# Antibody Fv variants against Micromonospora phosphopantetheine adenylyltransferase

Target, phosphopantetheine adenylyltransferase from Micromonospora: MVPVHGSLAVYPGTFDPFTPGHRDLVARARVMFDQIIVLLAVNADKRPTAEATARAVHVRDAMPAAWGNVEVDTWTGLTTAYCLRRGATVIVRGLRTAADLRHEYQLAAMNEQLGIQTVWLPSRPQLAATSSTVARAYRSAQSAR

Starting Fv: VH: QVQLQESGPGLVKPSETLSLTCTVSGFSASKVAVHWVRQAPGKGLEWLGVILLGGGTLYNTPFTSRLTISVDTSKNQFSLKLSSVTAADTAVYYCARRKPTYLDHWGQGTLVTVSS VL: EIVLTQSPDFQSVTPKEKVTITCRASQSVQRSLHWYQQKPDQSPKLLIKHATRLESGIPSRFSGSGSGTDFTLTINSLEAEDAATYYCQQDYEVHATFGQGTKLEIK

Backbone model:
């Protein structure tokens, strides 16, 4: 397989649980990058390391072993701090609603200063909802007329 | 074909700045990260730093005050500058292309000797 | 800093023998552990990536195993051209570190 983008990407989330929708998004992202890390956000207050490790194993087991370029890891803190530590240059995010677009844009613009790009992918319901999300965004812009 | 080639002066005087260029071909300097690694005579490999996509840099702790890594994408070149050098900075210097998590192609290396 | 410790530092070997080199990490690096071969007066060359995956063009007598903290490079039926220094490298953090090296010399 020849990667489309020669970089390490991070897909952050709580993944509690890791759903078929999350797995489908990983399936799409993994063909775009040399390697992808599914990054489990762990609560900063108090984390037994064994519980976080066990969750990471369960998430990995929910994905095909043949996905040799998919890794699962855990992190407490900012995703961008993880990216800088690991040398990841891309954050993959699921795009769910048009309402988050302004925040996502601002966050992405700041991450660019750190050398980190953001890629948004719709989920499988979001493939249909990508059309719905785009249509909702158009309707909102037209309503402001 | 992927190639990296280091170049620069072979001799640098103590207290001066060591400057190296890594010229790349077979890929765009704007599309991948490049690491710098050095090897003192008879010793192992020592990581110096990396320049990531978008220009962000990360340096090994002992070098943070002396090291600058940069890229000129229009020339397909990476650069390393190490200021205030001493004899301890005598080494072969390598640039290497990062495919995520590993260094898949290395330059030939260039020996820099620090001597008065 | 993640410290990688290789064993042995040096090994004198006979062609056709099986050779095993180990690398131990001071903390888990998962599978972000890679192996390089460096022949005299040459730059390092990638052999094994992600602990177990053979790089394209590398002979199948080379193999890697392990995850977490304990890793092994194996050369099944050593050839004379395999005399070199071998390094493990982690980039579980982008702040890469290398093992101290293992030198193989032909008897």
């Amino acid at each position: 397989m020849v990667p489309v983008h020669g970089s390490l990407a991070v897909y952050p989330g709580t993944f509690d649980p890791f759903t078929p929708g999350h797995r489908d998004l990983v399936a799409r992202a993994r063909v775009m990058f040399d390697q992808i890390i599914v990054l489990l956000a762990v609560n900063a207050d108090k984390r037994p390391t064994a519980e976080a490790t066990a969750r990471a194993v369960h998430v990995r087991d929910a994905m095909p072993a043949a996905w040799g370029n998919v890794e699962v890891d855990t992190w407490t803190g900012l995703t961008t701090a993880y990216c800088l530590r690991r040398g990841a240059t891309v954050i993959v995010r699921g795009l769910r609603t048009a309402a988050d677009l302004r925040h996502e844009y601002q966050l992405a613009a700041m991450n660019e200063q750190l050398g980190i790009q953001t890629v948004w992918l719709p989920s499988r319901p979001q493939l249909a909802a990508t059309s719905s999300t785009v249509a909702r965004a158009y309707r909102s812009a037209q309503s402001a007329r | 074909q992927v190639q990296l080639q280091e170049s620069g002066p072979g001799l640098v005087k103590p207290s001066e700045t060591l400057s190296l260029t890594c010229t790349v071909s077979g890929f765009s300097a704007s599309k991948v990260a490049v690491h710098w690694v050095r090897q003192a005579p008879g010793k192992g490999l020592e990581w110096l730093g990396v320049i990531l996509l978008g220009g962000g840099t990360l340096y090994n702790t002992p070098f943070t005050s002396r090291l600058t890594i940069s890229v000129d994408t229009s020339k397909n070149q990476f650069s390393l500058k190490l200021s205030s050098v001493t004899a301890a900075d005598t080494a072969v210097y390598y640039c290497a292309r990062r495919k995520p998590t590993y260094l898949d192609h290395w330059g030939q290396g260039t020996l820099v000797t620090v001597s008065s | 800093e993640i410290v990688l410790t290789q064993s042995p530092d040096f090994q004198s070997v006979t062609p056709k023998e099986k050779v095993t080199i180990t690398c131990r990490a001071s903390q888990s690096v998962q599978r972000s552990l890679h192996w390089y071969q460096q022949k005299p007066d040459q730059s390092p060359k990638l052999l094994i990536k992600h602990a177990t995956r053979l790089e394209s063009g590398i002979p199948s007598r080379f193999s890697g195993s392990g995850s977490g903290t304990d890793f092994t490079l194996t050369i099944n039926s050593l050839e004379a051209e395999d005399a070199a220094t071998y390094y493990c490298q982690q980039d579980y953090e982008v702040h890469a570190t290398f093992g101290q090296g293992t030198k193989l010399e032909i008897k």

Numbering is sequential along each chain. Binder residues are marked heavy or light, and all others belong to the target.

The site centres on a target helix ending in Arg85 and Arg86 and the following loop, which holds Gly87 and Thr89. The light chain meets these arginines and the strand residue Asp73, while the heavy chain covers the loop and a patch around Leu8 and Asp34. All structures and binding effects here are computed, not measured, and may be mistaken.

Each candidate is compared with the baseline, the best design up to that point.

## Heavy CDR-H2 and the Leu84 to Thr89 segment

The first candidate combines heavy Leu52 to Ser with heavy Lys99 to Trp. The leucine grazes target Gly87 and Thr89, and the lysine rests against Asp34. The pair is predicted to bind worse. No reliable pose emerges, so the cause could be lost hydrophobic bulk, lost charge beside Asp34 or crowding by the indole.

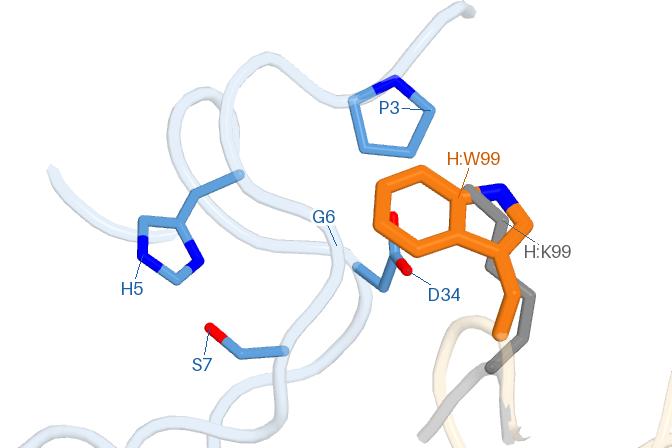
Heavy Lys99 to Trp, laid onto the baseline pose, with the old side chain gray, the new one orange and target residues, including Gly6, Ser7 and Asp34, blue. Only one of the repeated predictions is pictured each time, with dashes for its possible hydrogen bonds; the description keeps to bonds found in a majority of the models.

Heavy Gly54 to Asn adds a side chain where there is no lasting target contact. The mutation is predicted to impair binding. The complex cannot be modelled with confidence, and the contacts offer no explanation.

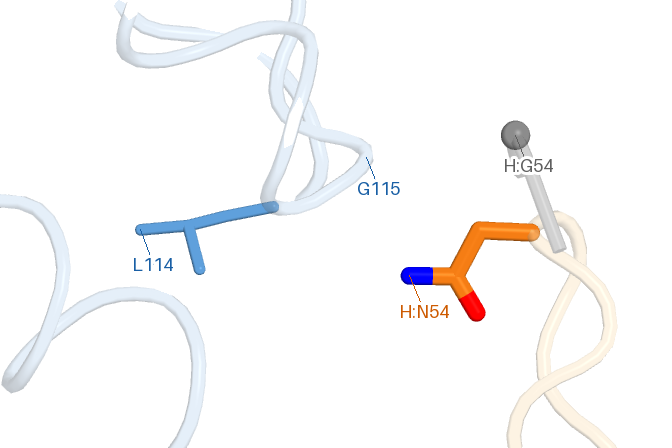
Heavy Gly54 to Asn, with target Leu114 and Gly115.

Heavy Leu53 to Ala shortens a side chain that lies against target Thr89. This candidate is expected to be a weaker binder. Its placement is uncertain, but a methyl group is probably too short to engage the threonine.

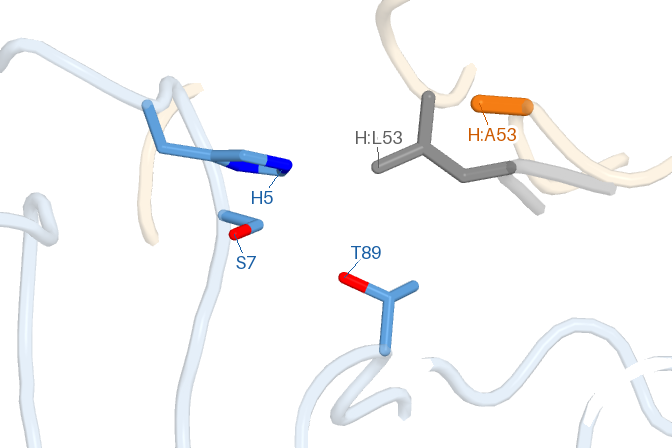
Heavy Leu53 to Ala, laid onto the baseline pose, with target His5, Ser7 and Thr89.

Heavy Leu58 to Tyr replaces a residue with no consistent hold on the target. It is predicted to improve binding and enters the baseline. The tyrosine hydrogen-bonds to the backbone of target Leu84, heavy Leu52 settles against Thr89, and heavy Pro100 trades contact with Gly6 for Gln35. The long aromatic side chain likely spans a gap to the helix that leucine cannot.

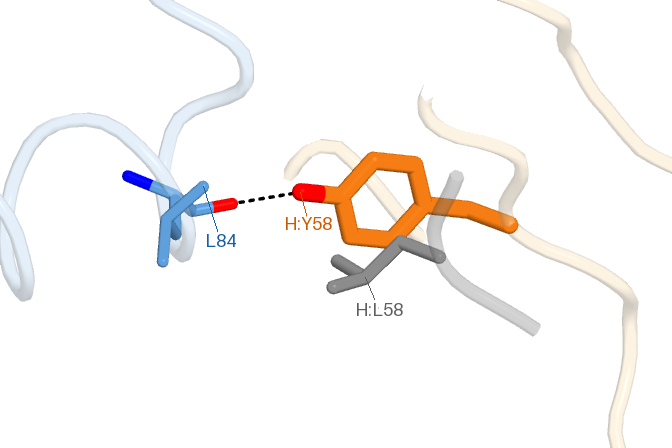
Heavy Leu58 to Tyr, with target Leu84.

## The CDR3 loops and their neighbours

The next candidate pairs heavy Pro100 to Gly with light Gln30 to Asn. The proline lies across target Ser7, Leu8, Asp34 and Gln35, and the glutamine hydrogen-bonds to Asp73. The candidate is predicted to bind better, and both mutations are carried forward. The glycine only brushes Leu8, Asp34 and Gln35, while the asparagine keeps the Asp73 bond. A less crowded CDR-H3 or a shorter, less mobile amide could be responsible, but the effects are not separated.

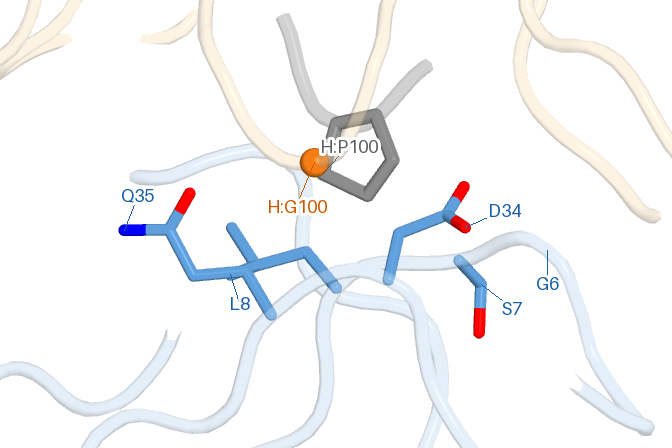
Heavy Pro100 to Gly, with target Ser7, Leu8, Asp34 and Gln35.

Heavy Arg98 to His comes with light Asp91 to Gly. The arginine hydrogen-bonds to the backbone of target Gly87, and the aspartate has only marginal contact with Arg86. Predicted binding is about the same, and the baseline stands. The histidine just reaches Gly6, and the glycine stays at the fringe of Arg86. Light Asn30 gains a hydrogen bond to Glu71 as light His50 loses one to Gln35. Either the Gly87 bond is dispensable or other changes offset its loss.

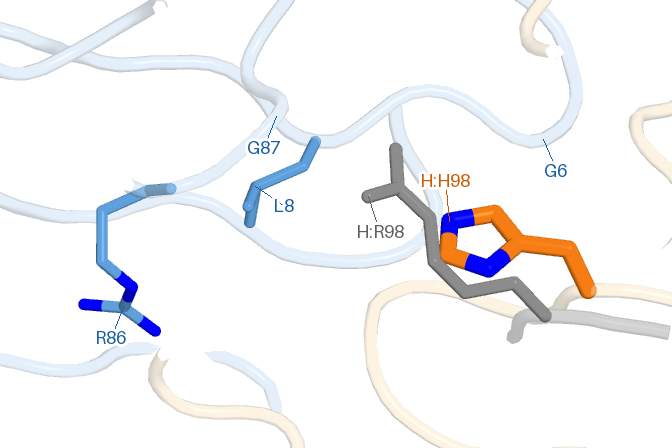
Heavy Arg98 to His, with target Gly6, Leu8, Arg86 and Gly87.

Heavy Tyr58 to Trp enlarges a ring that, in the current baseline model, only skims target Leu84. The candidate is expected to bind about as well, so tyrosine stays. The indole presses against Leu84, which suggests that aromatic reach matters more here than a particular hydrogen bond.

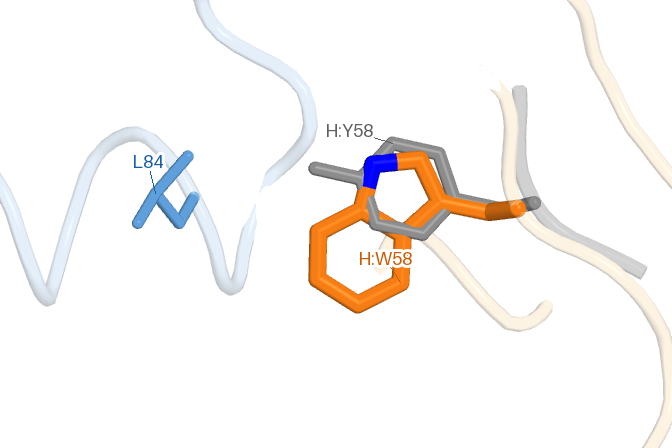
Heavy Tyr58 to Trp, with target Leu84.

Light Tyr92 to Glu replaces a ring that lies against target Asp73 and Arg86. The tyrosine also hydrogen-bonds to Asp73 and, through its backbone, to Arg86. This candidate is predicted to bind far worse, and it yields no dependable pose. Glutamate probably both forfeits the ring's packing and brings a repelling charge next to Asp73.

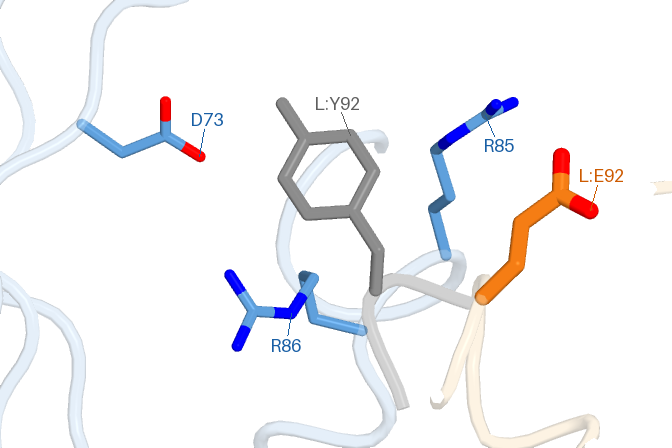
Light Tyr92 to Glu, laid onto the baseline pose, with target Asp73, Arg85 and Arg86.

Heavy Arg98 to Ser shortens the side chain that bonds to the backbone of target Gly87. The mutation is predicted to impair binding. Serine makes no stable contact, and the pose shifts. Heavy Leu52 leaves Thr89 and heavy Lys99 loses its packing and salt bridge with Asp34, while heavy Tyr102 takes up Asp34 and light Asn30 bonds to Glu71. Since the histidine candidate tolerates losing the Gly87 bond, bulk at this position may be what steadies the loop.

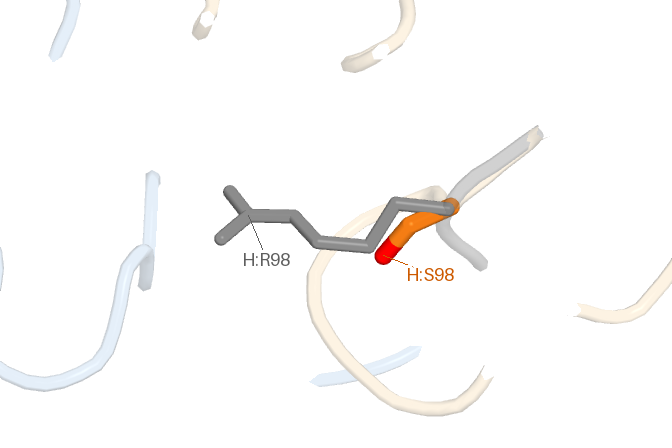
Heavy Arg98 to Ser, with the old binder laid onto the new pose and no target residue near enough to draw.

## Contacts around target Gly87, Thr89 and Gly115

Heavy Gly54 to Asn is now made on the baseline carrying heavy Tyr58, heavy Gly100 and light Asn30, where heavy Gly54 still has no settled contact. Here it is predicted to improve binding and is kept. The asparagine fits against target Thr89 and Gly115 and hydrogen-bonds to the Gly115 backbone, while heavy Leu53 gains contact with Gly6. The same mutation is unfavorable in the starting design, so the intervening changes may position CDR-H2 where the amide can find a partner.

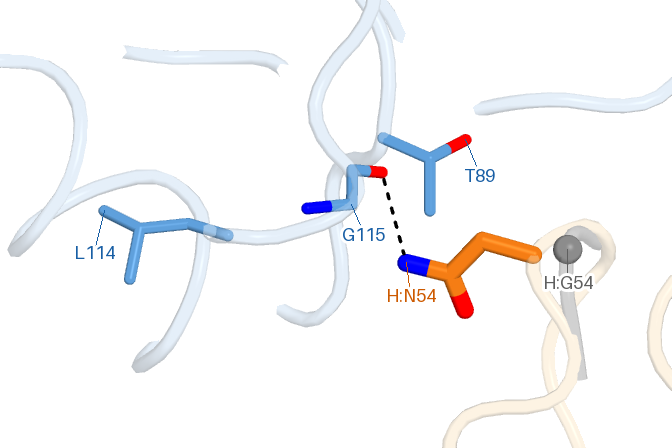
Heavy Gly54 to Asn, with target Thr89, Leu114 and Gly115.

Heavy Gly100 to Met is combined with light Val94 to Gln. In this baseline, the glycine backbone hydrogen-bonds to target Asp34. The valine nestles against Arg85, Arg86 and Gly87 and bonds backbone to backbone with Arg85. The result is expected to be a far weaker binder, with no well-defined pose. Both sites involve a close backbone approach, which either longer side chain could obstruct.

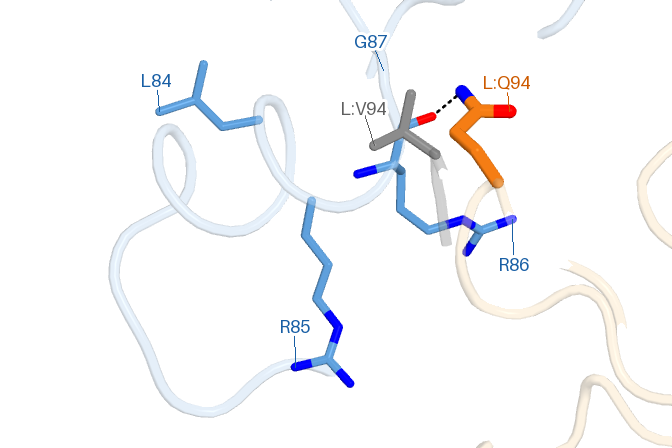
Light Val94 to Gln, with target Leu84, Arg85, Arg86 and Gly87.

Heavy Leu53 to Asn is paired with light Asp91 to Gly. The leucine now rests on target Gly6, and the aspartate lightly touches Arg86. This candidate is predicted to bind better and becomes the baseline. The asparagine sits against Thr89 and hydrogen-bonds to it, while the glycine remains peripheral. Light Asn30 gains a bond to Glu71, though light Glu93 loses packing with Arg85 and light Val94 with Arg86. A polar partner for the Thr89 hydroxyl is a plausible benefit. The glycine may also contribute, since the Glu71 bond appears in both candidates that introduce it.

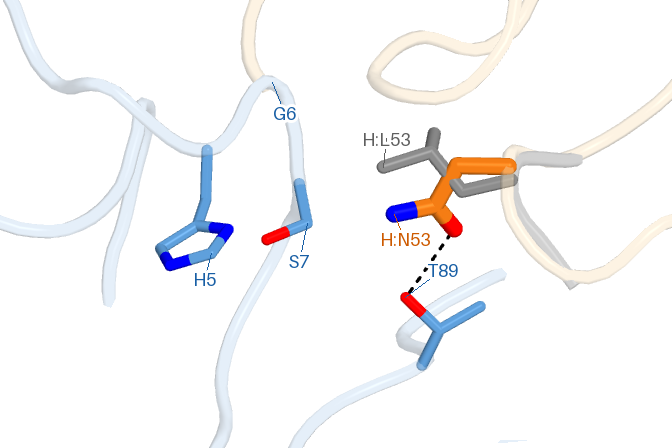
Heavy Leu53 to Asn, with target His5, Gly6, Ser7 and Thr89.

## The light chain and the Glu71 to Asp73 strand

Heavy Asn53 to Thr and light Asn30 to Met replace amides that hydrogen-bond to the target, the former to Thr89 and the latter to Glu71 and Asp73. Together they are predicted to impair binding. Threonine keeps the Thr89 bond without the packing, and heavy Asn54 gains packing against Gly115. Methionine merely grazes Glu71, Val72 and Asp73. Its side chain cannot donate hydrogen bonds to the carboxylates, a likely cost, although the threonine may share responsibility.

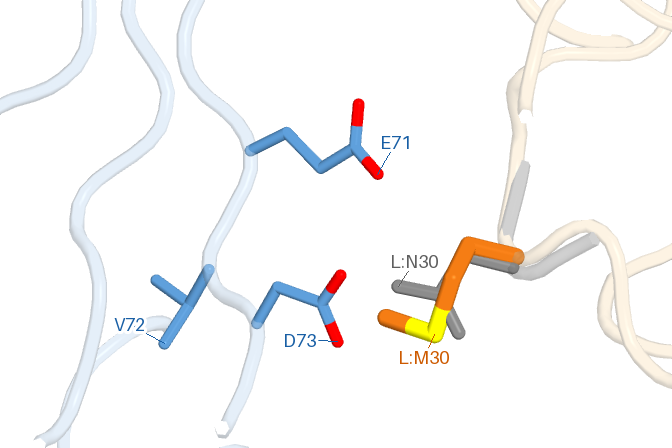
Light Asn30 to Met, with target Glu71, Val72 and Asp73.

Heavy Tyr58 to Lys accompanies light Ser32 to Tyr. Heavy Tyr58 bonds to the target Leu84 backbone, and the serine to Glu71 and Arg86. The candidate is predicted to bind worse. The lysine finds no steady partner, and light Tyr32 replaces the serine's hydrogen bonds with packing. Elsewhere the light chain gains contacts with Gly68 and Arg86, but heavy Lys99 loses its Asp34 salt bridge and heavy Thr101 its bonds to Gln35. The polar losses seem to outweigh the gains, whichever mutation dominates.

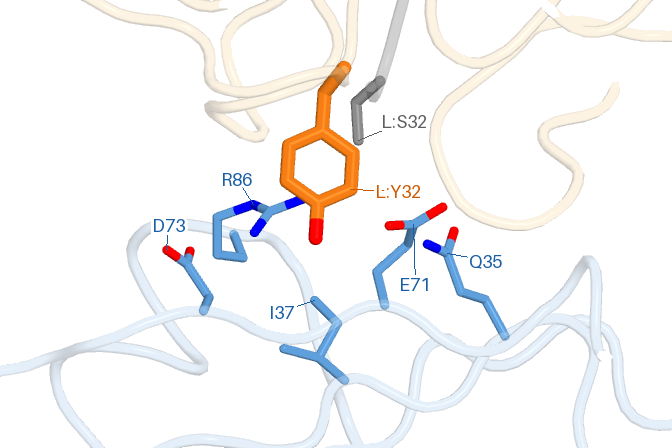
Light Ser32 to Tyr, with target Gln35, Glu71, Asp73 and Arg86.

Light Asn30 to His and light Tyr92 to Ala alter residues that both bond to target Asp73. The asparagine also bonds to Glu71, and the tyrosine ring lies against Asp73 and Arg86. This is expected to be a weaker binder. Histidine keeps the Asp73 bond but only leans on Glu71, and alanine retains just the backbone bond to Arg86. Light His50 gains contact with Gln35, as do light Gly91 and light Val94 with Arg86. The missing ring is the likely cost, in line with the glutamate variant, though it is not isolated here.

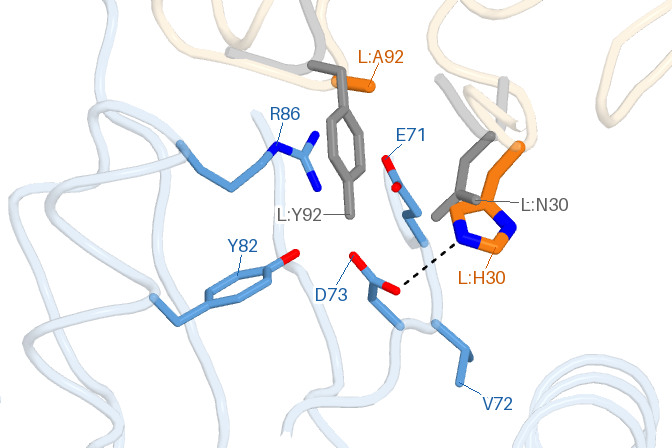
Light Tyr92 to Ala and light Asn30 to His, with target Glu71, Asp73, Tyr82 and Arg86.

## The heavy chain and target Asp34

Heavy Val32 to Arg is made with light Arg53 to Ser. The valine scarcely reaches target Gly6, and light Arg53 lies against Gly68. Binding is predicted to be essentially unchanged, and neither mutation is kept. Heavy Arg32 contacts Gly6 and forms a salt bridge with Asp34, but heavy Lys99 loses its own. The serine has no lasting contact, while heavy Asn54 gains packing against Gly115. One cation appears simply to replace another at Asp34.

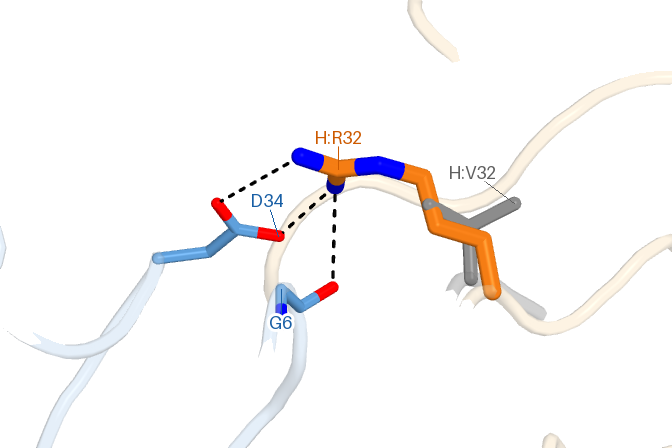
Heavy Val32 to Arg, with target Gly6 and Asp34.

Heavy Gly100 to Phe is joined by light Asn30 to Ser. The glycine sits loosely by target Leu8, Asp34 and Gln35, and the asparagine bonds to Glu71 and Asp73. The pair is predicted to impair binding severely. The phenyl ring contacts Asp34, Gln35 and Asn69, and heavy Asn53 gains a bond to Ser7. However, heavy Lys99 loses its packing with Asp34, and heavy Thr101 loses its Leu8 contact and its backbone bond to Gln35. The serine only brushes Glu71. The ring may wedge CDR-H3 away, the serine may be too short for the acidic strand, or both.

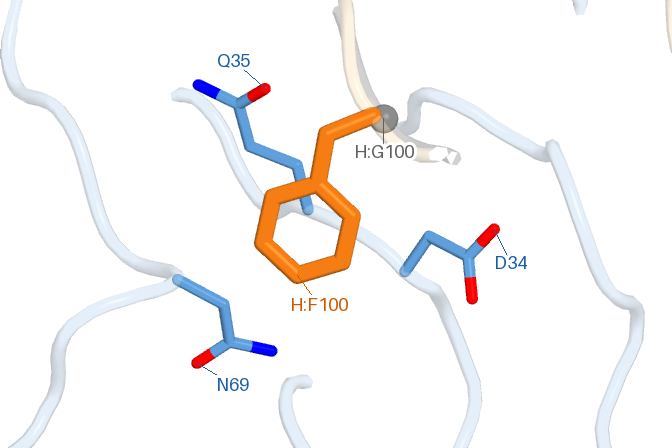
Heavy Gly100 to Phe, with target Asp34, Gln35 and Asn69.

## The whole interface

The best design of the series carries heavy Leu53 to Asn, heavy Gly54 to Asn, heavy Leu58 to Tyr, heavy Pro100 to Gly, light Gln30 to Asn and light Asp91 to Gly. It is predicted to bind far better than the starting Fv, and its interface is modelled with confidence.

Its sequence: VH: QVQLQESGPGLVKPSETLSLTCTVSGFSASKVAVHWVRQAPGKGLEWLGVILNNGGTYYNTPFTSRLTISVDTSKNQFSLKLSSVTAADTAVYYCARRKGTYLDHWGQGTLVTVSS VL: EIVLTQSPDFQSVTPKEKVTITCRASQSVNRSLHWYQQKPDQSPKLLIKHATRLESGIPSRFSGSGSGTDFTLTINSLEAEDAATYYCQQGYEVHATFGQGTKLEIK

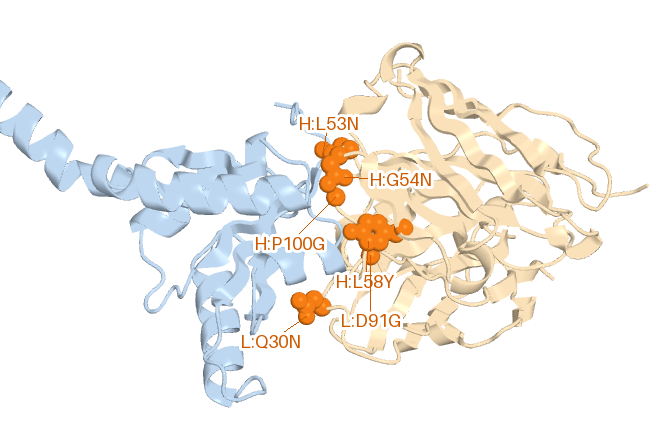
The final complex, with the target pale blue, the binder pale orange and the side chains that differ from the start as orange spheres.

On the light chain, the predictions favor hydrogen-bond donors facing target Glu71 and Asp73: an amide at light 30, a small hydroxyl at light 32 and tyrosine at light 92, whose ring also covers Arg86. A compact valine at light 94 accompanies the backbone pairing with Arg85.

On the heavy chain, they favor an aromatic residue at heavy 58 reaching Leu84, with heavy Leu52 and asparagines at heavy 53 and 54 around Thr89 and Gly115. The benefit of heavy Asn54 depends on the rest of the design. CDR-H3 fares best with a sizeable residue at heavy 98, a cation at heavy 99 for Asp34, glycine at heavy 100 and heavy Thr101 bonded to Gln35. Another cation near Asp34 shows no evident gain.

The predictions argue most directly against an acid at light 92, alanine at heavy 53 and serine at heavy 98. On the evidence of paired mutations only, they also disfavor bulk at heavy 100, light 32 or light 94, lysine at heavy 58, and side chains at light 30 that give up hydrogen bonding to the acidic strand.